Target, a bacterial HIT domain-containing protein: MDCIFCKIIANEIPSTKVFDSERLIVIEDISAQAPTHLLVIPKKHYDSILDCDDDLFMTEAIAAARELSKKYKVDEKGFRLVINTNEEGGQTVFHLHMHIIGGRQLTGQMG

Starting antibody Fv, heavy and light variable domains: VH: QVQLVQSGAEVKKPGASVKVSCKASGYLFYDFFVHWVRQAPGQGLEWMGYINLYYDKTKYNEKFRGKATMTSDTSASTAYMELSSLRSDDTAVYYCARNLLTSIVFGYWGQGTTVTVSS VL: DIVMTQSPSTLSASVGDRVTITCKASQDISDNLAWYQQKPGKAPKLLISDADFLQSGVPSRFSGSGSGTEFTLTISSLQPDDFATYFCQQLYSSSRTFGQGTKLEIK

Structure prediction before any mutation:
Amino acid sequence: MDCIFCKIIANEIPSTKVFDSERLIVIEDISAQAPTHLLVIPKKHYDSILDCDDDLFMTEAIAAARELSKKYKVDEKGFRLVINTNEEGGQTVFHLHMHIIGGRQLTGQMG
Amino acid sequence: QVQLVQSGAEVKKPGASVKVSCKASGYLFYDFFVHWVRQAPGQGLEWMGYINLYYDKTKYNEKFRGKATMTSDTSASTAYMELSSLRSDDTAVYYCARNLLTSIVFGYWGQGTTVTVSS
Amino acid sequence: DIVMTQSPSTLSASVGDRVTITCKASQDISDNLAWYQQKPGKAPKLLISDADFLQSGVPSRFSGSGSGTEFTLTISSLQPDDFATYFCQQLYSSSRTFGQGTKLEIK
């Protein structure tokens, strides 16, 4: 699969990796939309959450998000976890990823 | 370095067709949408549609359905937009644009291709 | 389609002025709005995403605000390089409509 996230996982494209495990990596988003904008990415390629058959990925992703929220000091002030799925969900890269967004006032509107 | 380089200006007669190209470099062509945007002389911007390169699916602004056809050549990292049955009011600059990595906003733009339709 | 209406259509200002451009959506689009700058003969350049998030490399004198149906782009101290046409774009619906543009001219 010729995918930017697969190439980042394989160290073929540089990234700022802030968490690395057997199941997933977390990187800083190069197109950040907030002062804290991280991407939690499974090492196995799934197009979206609809294709993810690994029961443990979300468990480990949430655990990583809790740990990183403290490291980035957004745990007390607040952050948002977002998984975009398909076009109307705003998905732009078709390798499953969860956003961690914080470090500024986020709007209360959803959608 | 992300670049979108479009084909050169075209002068066409009414009734002809034109195919504008948008050659991508500096990124993984499959990972992004390519959008097409029209700007008639002295006018604003009109979104025409996109091609989702990952699924090879297109979506058209209804105004341009049947007028525009968006395709790609993956091996050449090139997107195409063909306009059929040209009329004088199809005279415009046509841009291709690409979304940001994890956002749907149009972060990168081609230089534009001027299409002039005149008798 | 969601109609995006910009005001004013043309704005004359001097270097150093604070200018504000307004964009109104025909329905609630949350914060799904981008701002672009376009100079004559050039492609548009992305300035702001999500109504208020300044893109990398864009001078800090540019700012955006608003949510729902009313949005503003502000230039706090106008520079010679800022004389251009500005467009808002909604990204809430798949139609991706632009405002008609605001031309910012030298007074």
């Amino acid at each position: 699969m010729d995918c930017i996230f697969c190439k980042i996982i394989a160290n073929e494209i540089p990234s700022t990796k802030v968490f690395d495990s057997e199941r997933l990596i977390v990187i800083e988003d190069i197109s950040a939309q907030a002062p804290t904008h991280l991407l939690v990415i499974p090492k196995k390629h799934y197009d979206s959450i609809l294709d993810c058959d690994d029961d443990l990925f979300m468990t480990e992703a949430i655990a990583a998000a809790r740990e990183l929220s403290k490291k980035y000091k957004v745990d007390e002030k607040g952050f948002r976890l977002v998984i975009n799925t398909n076009e109307e969900g705003g998905q732009t890269v078709f390798h499953l990823h969860m956003h961690i967004i914080g470090g500024r006032q986020l709007t209360g509107q959803m959608g | 370095q992300v670049q979108l380089v479009q084909s050169g200006a075209e002068v066409k007669k009414p009734g002809a067709s034109v195919k504008v190209s948008c050659k991508a470099s500096g990124y993984l062509f499959y990972d992004f949408f390519v959008h097409w945007v029209r700007q008639a002389p002295g006018q604003g911007l009109e979104w025409m549609g996109y091609i989702n390169l990952y699924y090879d699916k297109t979506k058209y602004n209804e105004k341009f359905r049947g007028k525009a056809t968006m395709t790609s050549d993956t091996s050449a990292s090139t997107a195409y937009m063909e306009l059929s049955s040209l009329r004088s009011d199809d005279t415009a600059v046509y841009y291709c644009a690409r979304n940001l990595l994890t956002s749907i906003v149009f972060g990168y733009w081609g230089q534009g291709t001027t299409v002039t339709v005149s008798s | 389609d969601i109609v995006m209406t910009q005001s004013p259509s043309t704005l004359s200002a001097s270097v150093g002025d604070r200018v504000t451009i307004t964009c109104k959506a025909s329905q609630d689009i949350s914060d799904n709005l981008a701002w672009y700058q376009q100079k004559p003969g050039k492609a548009p350049k992305l300035l702001i995403s999500d109504a208020d998030f300044l893109q990398s490399g864009v001078p800090s004198r540019f700012s955006g605000s608003g949510s729902g149906t009313e949005f503003t782009l502000t230039i706090s101290s106008l520079q010679p390089d800022d004389f251009a046409t500005y467009f808002c774009q909604q990204l809430y619906s798949s139609s991706r409509t632009f405002g008609q543009g605001t031309k910012l001219e030298i007074k």

The site consists mostly of target loops. The heavy chain meets the target's N-terminus, His45 and Asp47, and the stretch from Glu87 to Phe94, while CDR-H3 also reaches target Asp29, Leu39 and His99. The light chain covers target Ala32 to Ala34 and the C-terminal segment from Arg104 to Gly111. Residues are numbered sequentially along each chain, without an antibody numbering scheme.

All structures and effects on binding described here are computed predictions, not measurements. Each variant is built on and compared with the baseline, the best design up to that point.

With the starting design as the baseline, heavy Ile104→Tyr sharply lowers predicted affinity. The isoleucine, in CDR-H3, rests against target Gly90 and Thr92, and with tyrosine the model finds no reliable placement for the antibody. A long aromatic side chain may not fit so close to this target loop. Isoleucine stays.

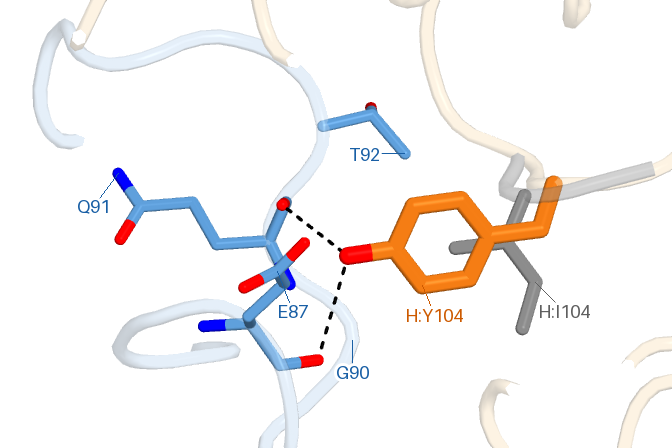
Heavy Ile104→Tyr near target Glu87, Gly90, Gln91 and Thr92, with the old side chain in gray, the new one in orange and target residues in blue. These views use one predicted model apiece and draw its polar contacts as dashes; some don't hold up in repeat predictions, and the text doesn't count them.

One would expect the heavy Phe32→Thr variant to bind more tightly than the baseline. This CDR-H1 phenylalanine has no stable contact with the target, and threonine only grazes target Thr92. The larger changes lie nearby: heavy Tyr27, Asn99 and Leu101 gain packing against target Ile13, Thr92 and Ile30, respectively, while heavy Leu28 leaves target Ile4 and Lys7 and heavy Asp31 loses its packing against target Ile4. The smaller residue plausibly lets CDR-H1 and CDR-H3 settle differently. This variant becomes the baseline.

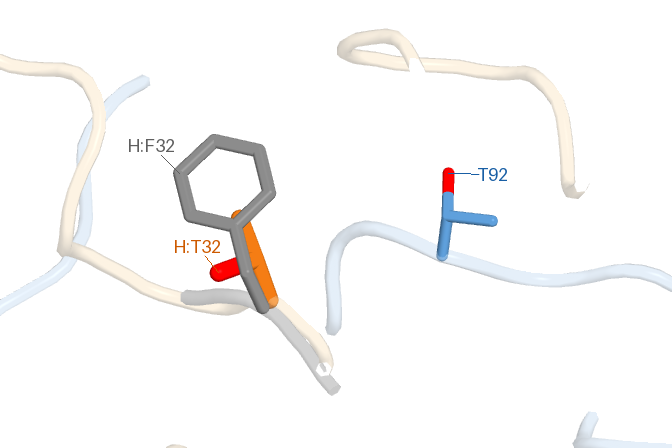
Heavy Phe32→Thr beside target Thr92.

Per the model, binding after heavy Asp31→Ala, heavy Ser103→Gly and light Ser30→Asp moves neither up nor down to any real extent. In CDR-H1, alanine gives up a hydrogen bond to the backbone of target Ile4 and contact with target Cys3 and Val93. In CDR-H3, glycine gains a backbone hydrogen bond to target Thr92. In CDR-L1, aspartate keeps the bond to the backbone of target Gly111 but only leans on target Gln109, where serine made a hydrogen bond. Gains and losses may cancel, and none of the three is carried forward.

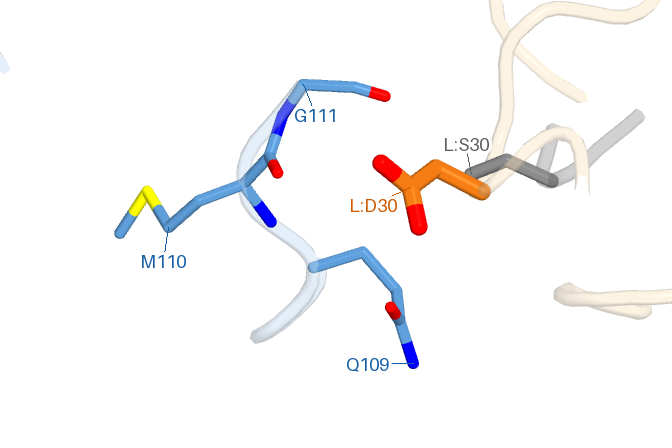
Light Ser30→Asp with target Gln109, Met110 and Gly111.

Introduced into the baseline, heavy Tyr54→Asn produces a loss in predicted binding. The CDR-H2 tyrosine lies against target Met1, Asp47 and Phe94 and hydrogen-bonds to target His45 and Asp47. Asparagine retains only the Phe94 contact, probably because it is too short to reach the polar partners. Heavy Tyr55 also loses its hydrogen bond to target Asp47, and heavy Phe33 parts from target Phe94. The substitution is dropped.

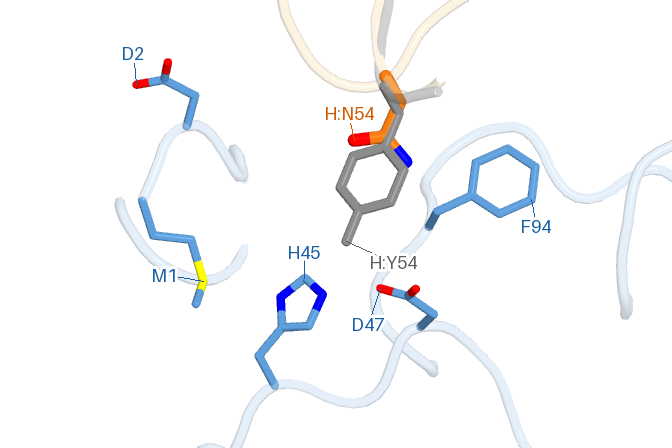
Heavy Tyr54→Asn among target Met1, His45, Asp47 and Phe94.

The model estimates that heavy Thr32→Tyr greatly diminishes binding. Threonine sits at the edge of target Thr92, whereas the tyrosine variant gives no dependable complex to inspect. Both aromatic residues tried here fare worse than threonine, which suggests limited room. Phenylalanine still allows a defined complex, so tyrosine's hydroxyl may add crowding or be buried without a partner. Threonine is retained.

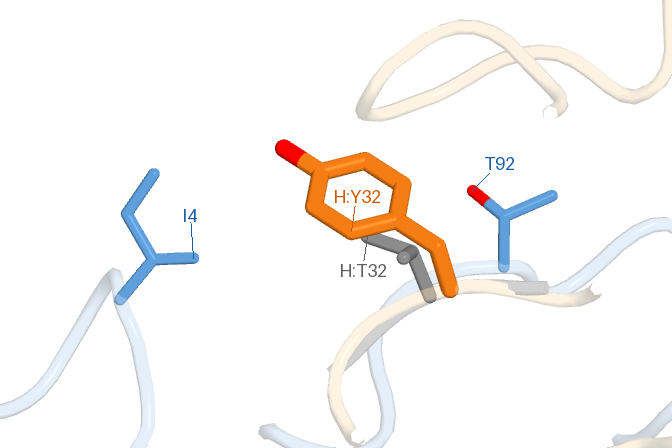
Heavy Thr32→Tyr near target Ile4 and Thr92.

Relative to the baseline, heavy Tyr54→Met lowers modelled affinity. Like asparagine, methionine holds on to target Phe94 alone, and the neighbouring links from heavy Tyr55 to target Asp47 and from heavy Phe33 to target Phe94 again disappear. A flexible hydrophobic chain apparently cannot stand in for a rigid ring tipped with a hydroxyl. The baseline is unchanged.

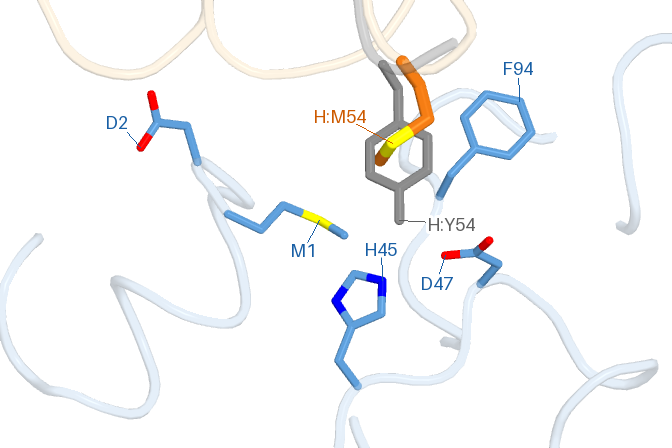
Heavy Tyr54→Met with target Met1, His45, Asp47 and Phe94.

One would expect the heavy Tyr50→Phe variant to bind about as tightly as the baseline. Removing this CDR-H2 hydroxyl removes a hydrogen bond to target Glu87, but the ring still rests against that residue. The bond seems to add little, as can happen when water competes for the same polar groups. Tyrosine remains in place.

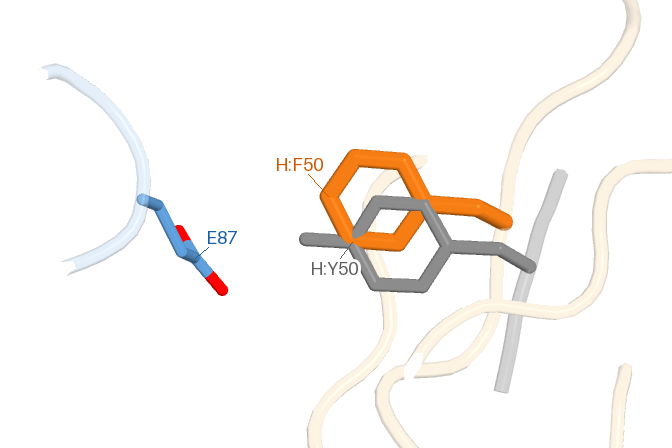
Heavy Tyr50→Phe beside target Glu87.

Per the model, binding after heavy Asn52→Phe moves downward. The CDR-H2 asparagine only brushes target Phe94, and phenylalanine makes fuller contact. However, heavy Phe33 loses its own contact with that ring, and heavy Tyr27 loses target Ile13. The new side chain may displace existing packing instead of adding to it, and it is not kept.

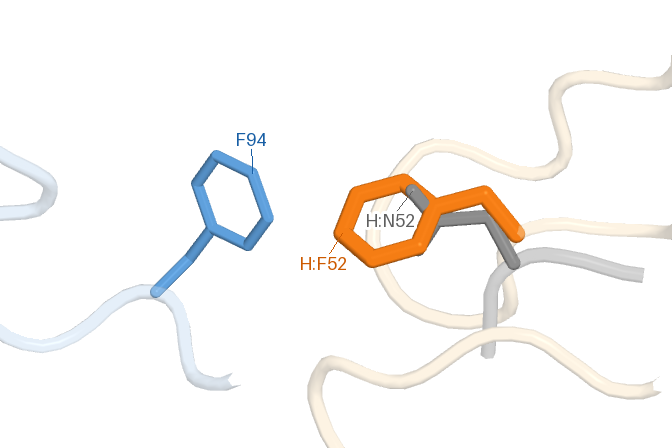
Heavy Asn52→Phe next to target Phe94.

Introduced into the baseline, heavy Tyr54→Leu produces a loss in computed binding. Leucine contacts target Met1 but gives up target Phe94 and the hydrogen bonds to target His45 and Asp47. No contacts are lost elsewhere this time, which points to the tyrosine's own interactions. Asparagine, methionine and leucine all lack its combination of a broad ring and a far-reaching polar group. Tyrosine stays.

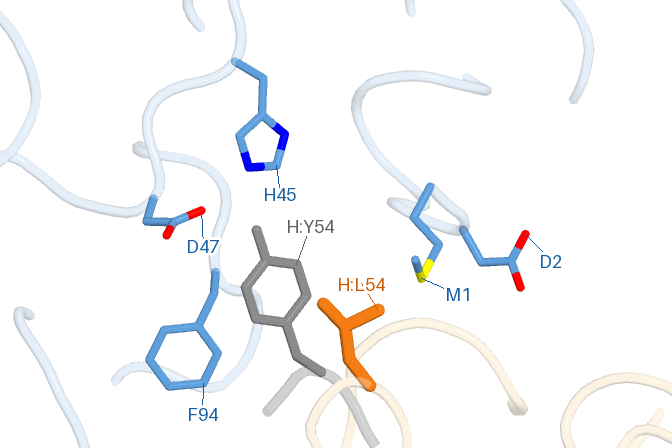
Heavy Tyr54→Leu among target Met1, His45, Asp47 and Phe94.

The model estimates that heavy Asn99→Leu, heavy Tyr108→Trp and light Asn32→Phe together diminish binding severely. In the baseline's CDR-H3, heavy Asn99 lies against target Thr92 and heavy Tyr108 hydrogen-bonds to target Ser31, while light Asn32 in CDR-L1 just reaches target Gly111. The variant cannot be placed on the target with confidence. All three substitutions add hydrophobic bulk in place of polar groups, but none can be singled out as the cause. All are discarded.

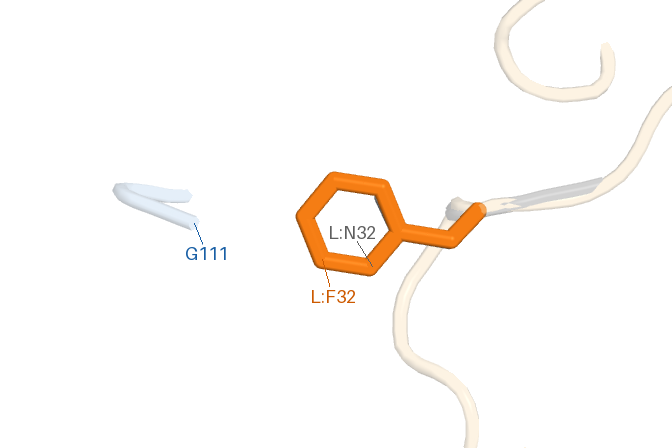
Light Asn32→Phe near target Gly111, with the variant laid onto the earlier design's pose.

Light Gln55→Arg keeps predicted affinity at about the baseline level. The CDR-L2 glutamine hydrogen-bonds to target Gln33, whereas arginine only skims target Ser31, Ala32 and Gln33. Light Ser49, in the framework, also loses its bond to target Gln33, while light Phe53 gains contact with target Ala32. Either these bonds contribute little or the new packing offsets them. The substitution is not adopted.

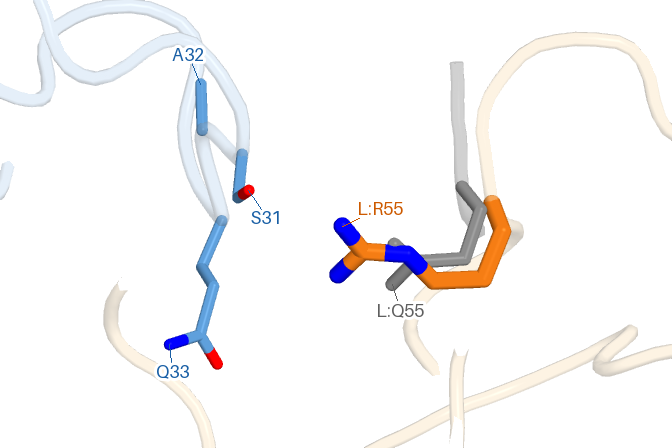
Light Gln55→Arg alongside target Ser31, Ala32 and Gln33.

One would expect the light Phe53→Glu variant to bind more weakly than the baseline. This CDR-L2 ring spans target Gln33, Ala34 and Arg104. Glutamate stays against the arginine and forms a salt bridge with it, but leaves the other two uncovered. Covering the loop appears to be worth more than pairing with the nearby charge, and the baseline stands.

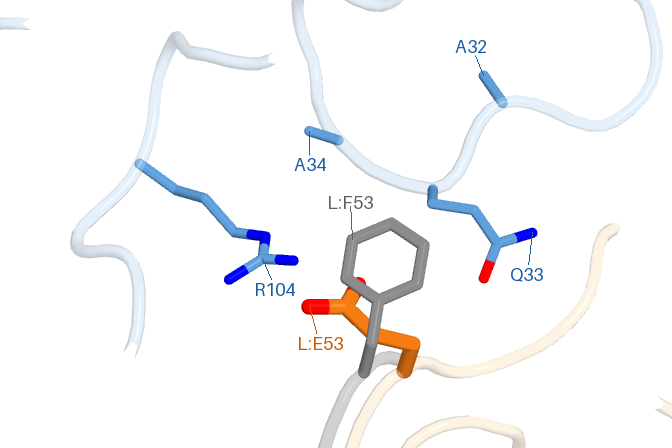
Light Phe53→Glu with target Ala32, Gln33, Ala34 and Arg104.

Per the model, binding after light Ser30→Gln, light Phe53→Asn and light Arg96→Ala moves downward. Glutamine touches target Gln109 but lacks serine's hydrogen bonds to that residue and to target Gly111. Asparagine reduces the ring's broad contact to a faint one with target Gln33, and alanine in CDR-L3 gives up a marginal contact with target Glu87. Heavy Tyr55 also loses its bond to target Asp47. The result fits a need for a ring at light position 53, although the effects cannot be separated. None is carried forward.

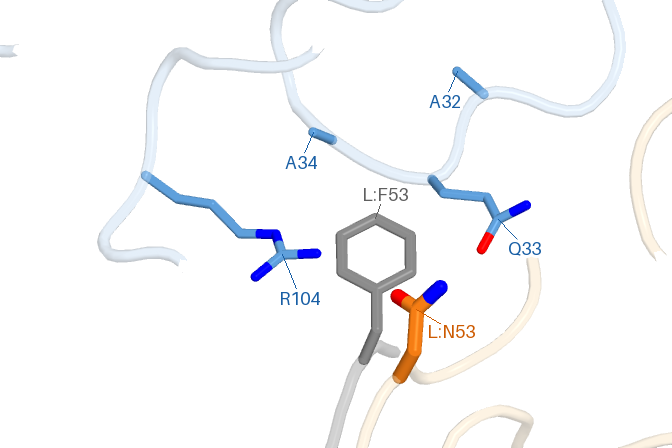
Light Phe53→Asn near target Ala32, Gln33, Ala34 and Arg104.

Introduced into the baseline, heavy Phe29→Leu produces a gain in predicted binding. The CDR-H1 phenylalanine has no lasting target contact, and leucine scarcely reaches target Met1. Heavy Tyr30 takes over from heavy Tyr27 against target Ile13, while heavy Leu101 and Thr102 lose contact with target Ile30 and His99, respectively. These contacts do not clearly explain the gain, though a change in the shape of CDR-H1 is plausible. This variant becomes the baseline.

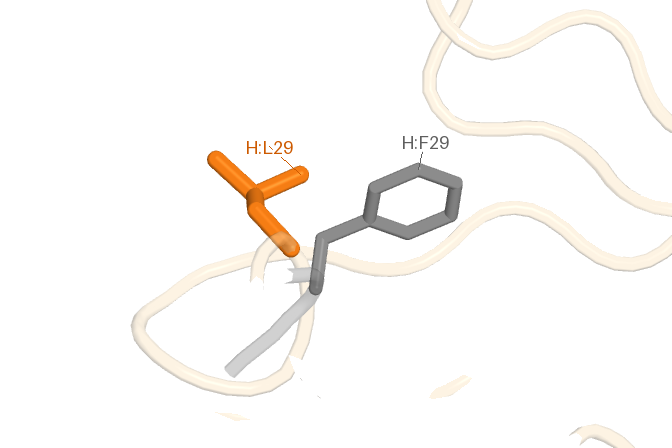
Heavy Phe29→Leu, with no target residue close enough to be drawn.

The model estimates that heavy Asp31→Leu, light Phe53→Trp and light Ser95→Pro together boost binding. Tryptophan keeps the contacts with target Gln33, Ala34 and Arg104, extends to target Pro35 and hydrogen-bonds to the backbone of target Ala32, which a phenylalanine side chain cannot do. Heavy position 31 now only grazes target Met1 with either residue, and light position 95, in CDR-L3, has no consistent target contact before or after.

Elsewhere, heavy Lys59 gains a salt bridge with target Glu87, heavy Phe33 replaces heavy Asn99 against target Thr92, and heavy Leu101 regains target Ile30, while light Gln55 loses its bond to target Gln33. Tryptophan offers the most visible explanation, but no variant isolates it. All three substitutions enter the baseline.

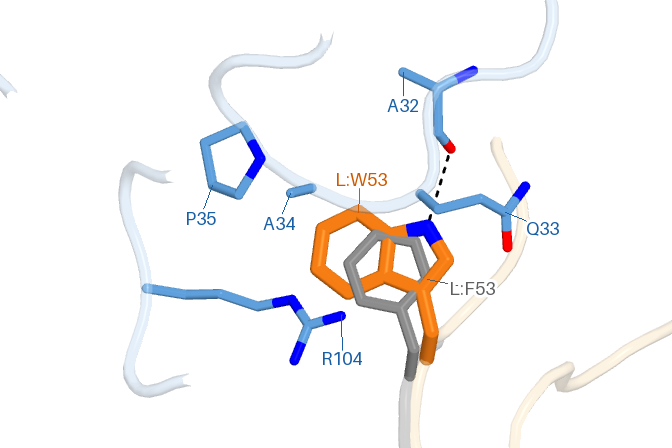
Light Phe53→Trp with target Ala32, Gln33, Ala34, Pro35 and Arg104.

Heavy Lys59→Asn keeps modelled affinity close to the baseline. The CDR-H2 lysine's salt bridge with target Glu87 disappears, and asparagine makes no persistent contact in its place. As with heavy Tyr50→Phe, a single polar link to this glutamate seems dispensable. Lysine is retained.

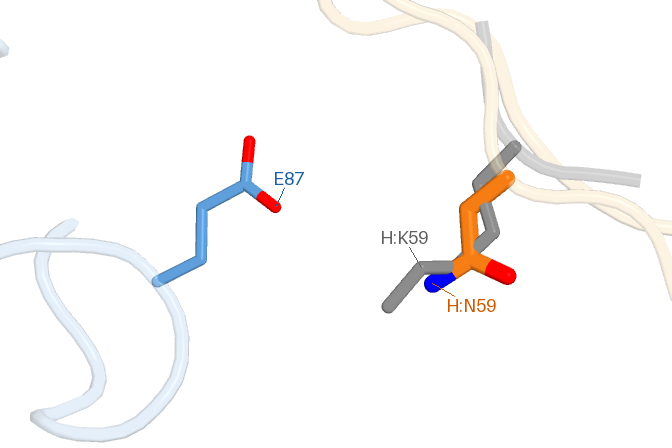
Heavy Lys59→Asn beside target Glu87.

The best design overall carries heavy Phe29→Leu, Asp31→Leu and Phe32→Thr with light Phe53→Trp and Ser95→Pro. It is predicted to bind far better than the starting design, and its interface is modelled with confidence.

Its sequence: VH: QVQLVQSGAEVKKPGASVKVSCKASGYLLYLTFVHWVRQAPGQGLEWMGYINLYYDKTKYNEKFRGKATMTSDTSASTAYMELSSLRSDDTAVYYCARNLLTSIVFGYWGQGTTVTVSS VL: DIVMTQSPSTLSASVGDRVTITCKASQDISDNLAWYQQKPGKAPKLLISDADWLQSGVPSRFSGSGSGTEFTLTISSLQPDDFATYFCQQLYSSPRTFGQGTKLEIK

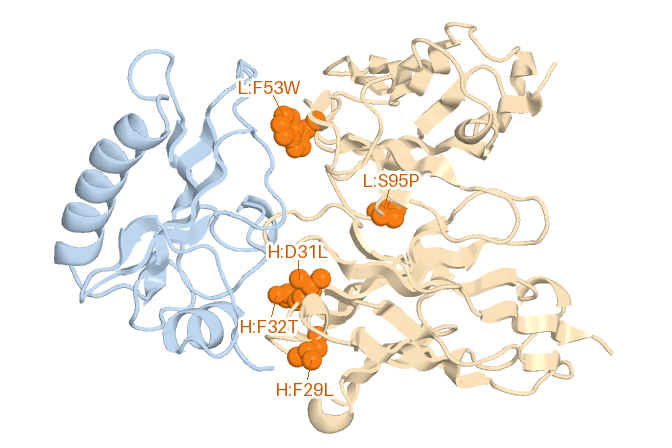
The whole final complex, with the target in pale blue, the binder in pale orange and side chains that differ from the start as orange spheres.

Against this target, the predictions favor aromatic side chains that both pack and hydrogen-bond at two positions. Heavy position 54 prefers tyrosine, which covers target Met1 and Phe94 while bonding to target His45 and Asp47, supported by heavy Tyr55. Light position 53 prefers a ring across the target's Ala32 to Pro35 loop and Arg104, with tryptophan present in the best design.

In CDR-H3, the favored design keeps compact heavy Ile104 against target Gly90 and Thr92. Hydrophobic heavy Leu101 meets target Ile4, Ile30 and Val93, and heavy Thr102 bonds to target Asp29, though neither is tested by substitution. In CDR-H1, the predictions favor leucine at heavy position 29 and threonine at heavy position 32 over the original phenylalanines. In the final complex, that threonine bonds to the backbone of target Thr92 and lies against target Phe94.

The predictions argue against tyrosine at heavy positions 32 and 104, phenylalanine at heavy position 52, and trading either key ring for a nonaromatic side chain, even one that makes a salt bridge. Individual polar links to target Glu87 and Gln33 appear to matter less than keeping those rings in place and the heavy-chain loops uncrowded.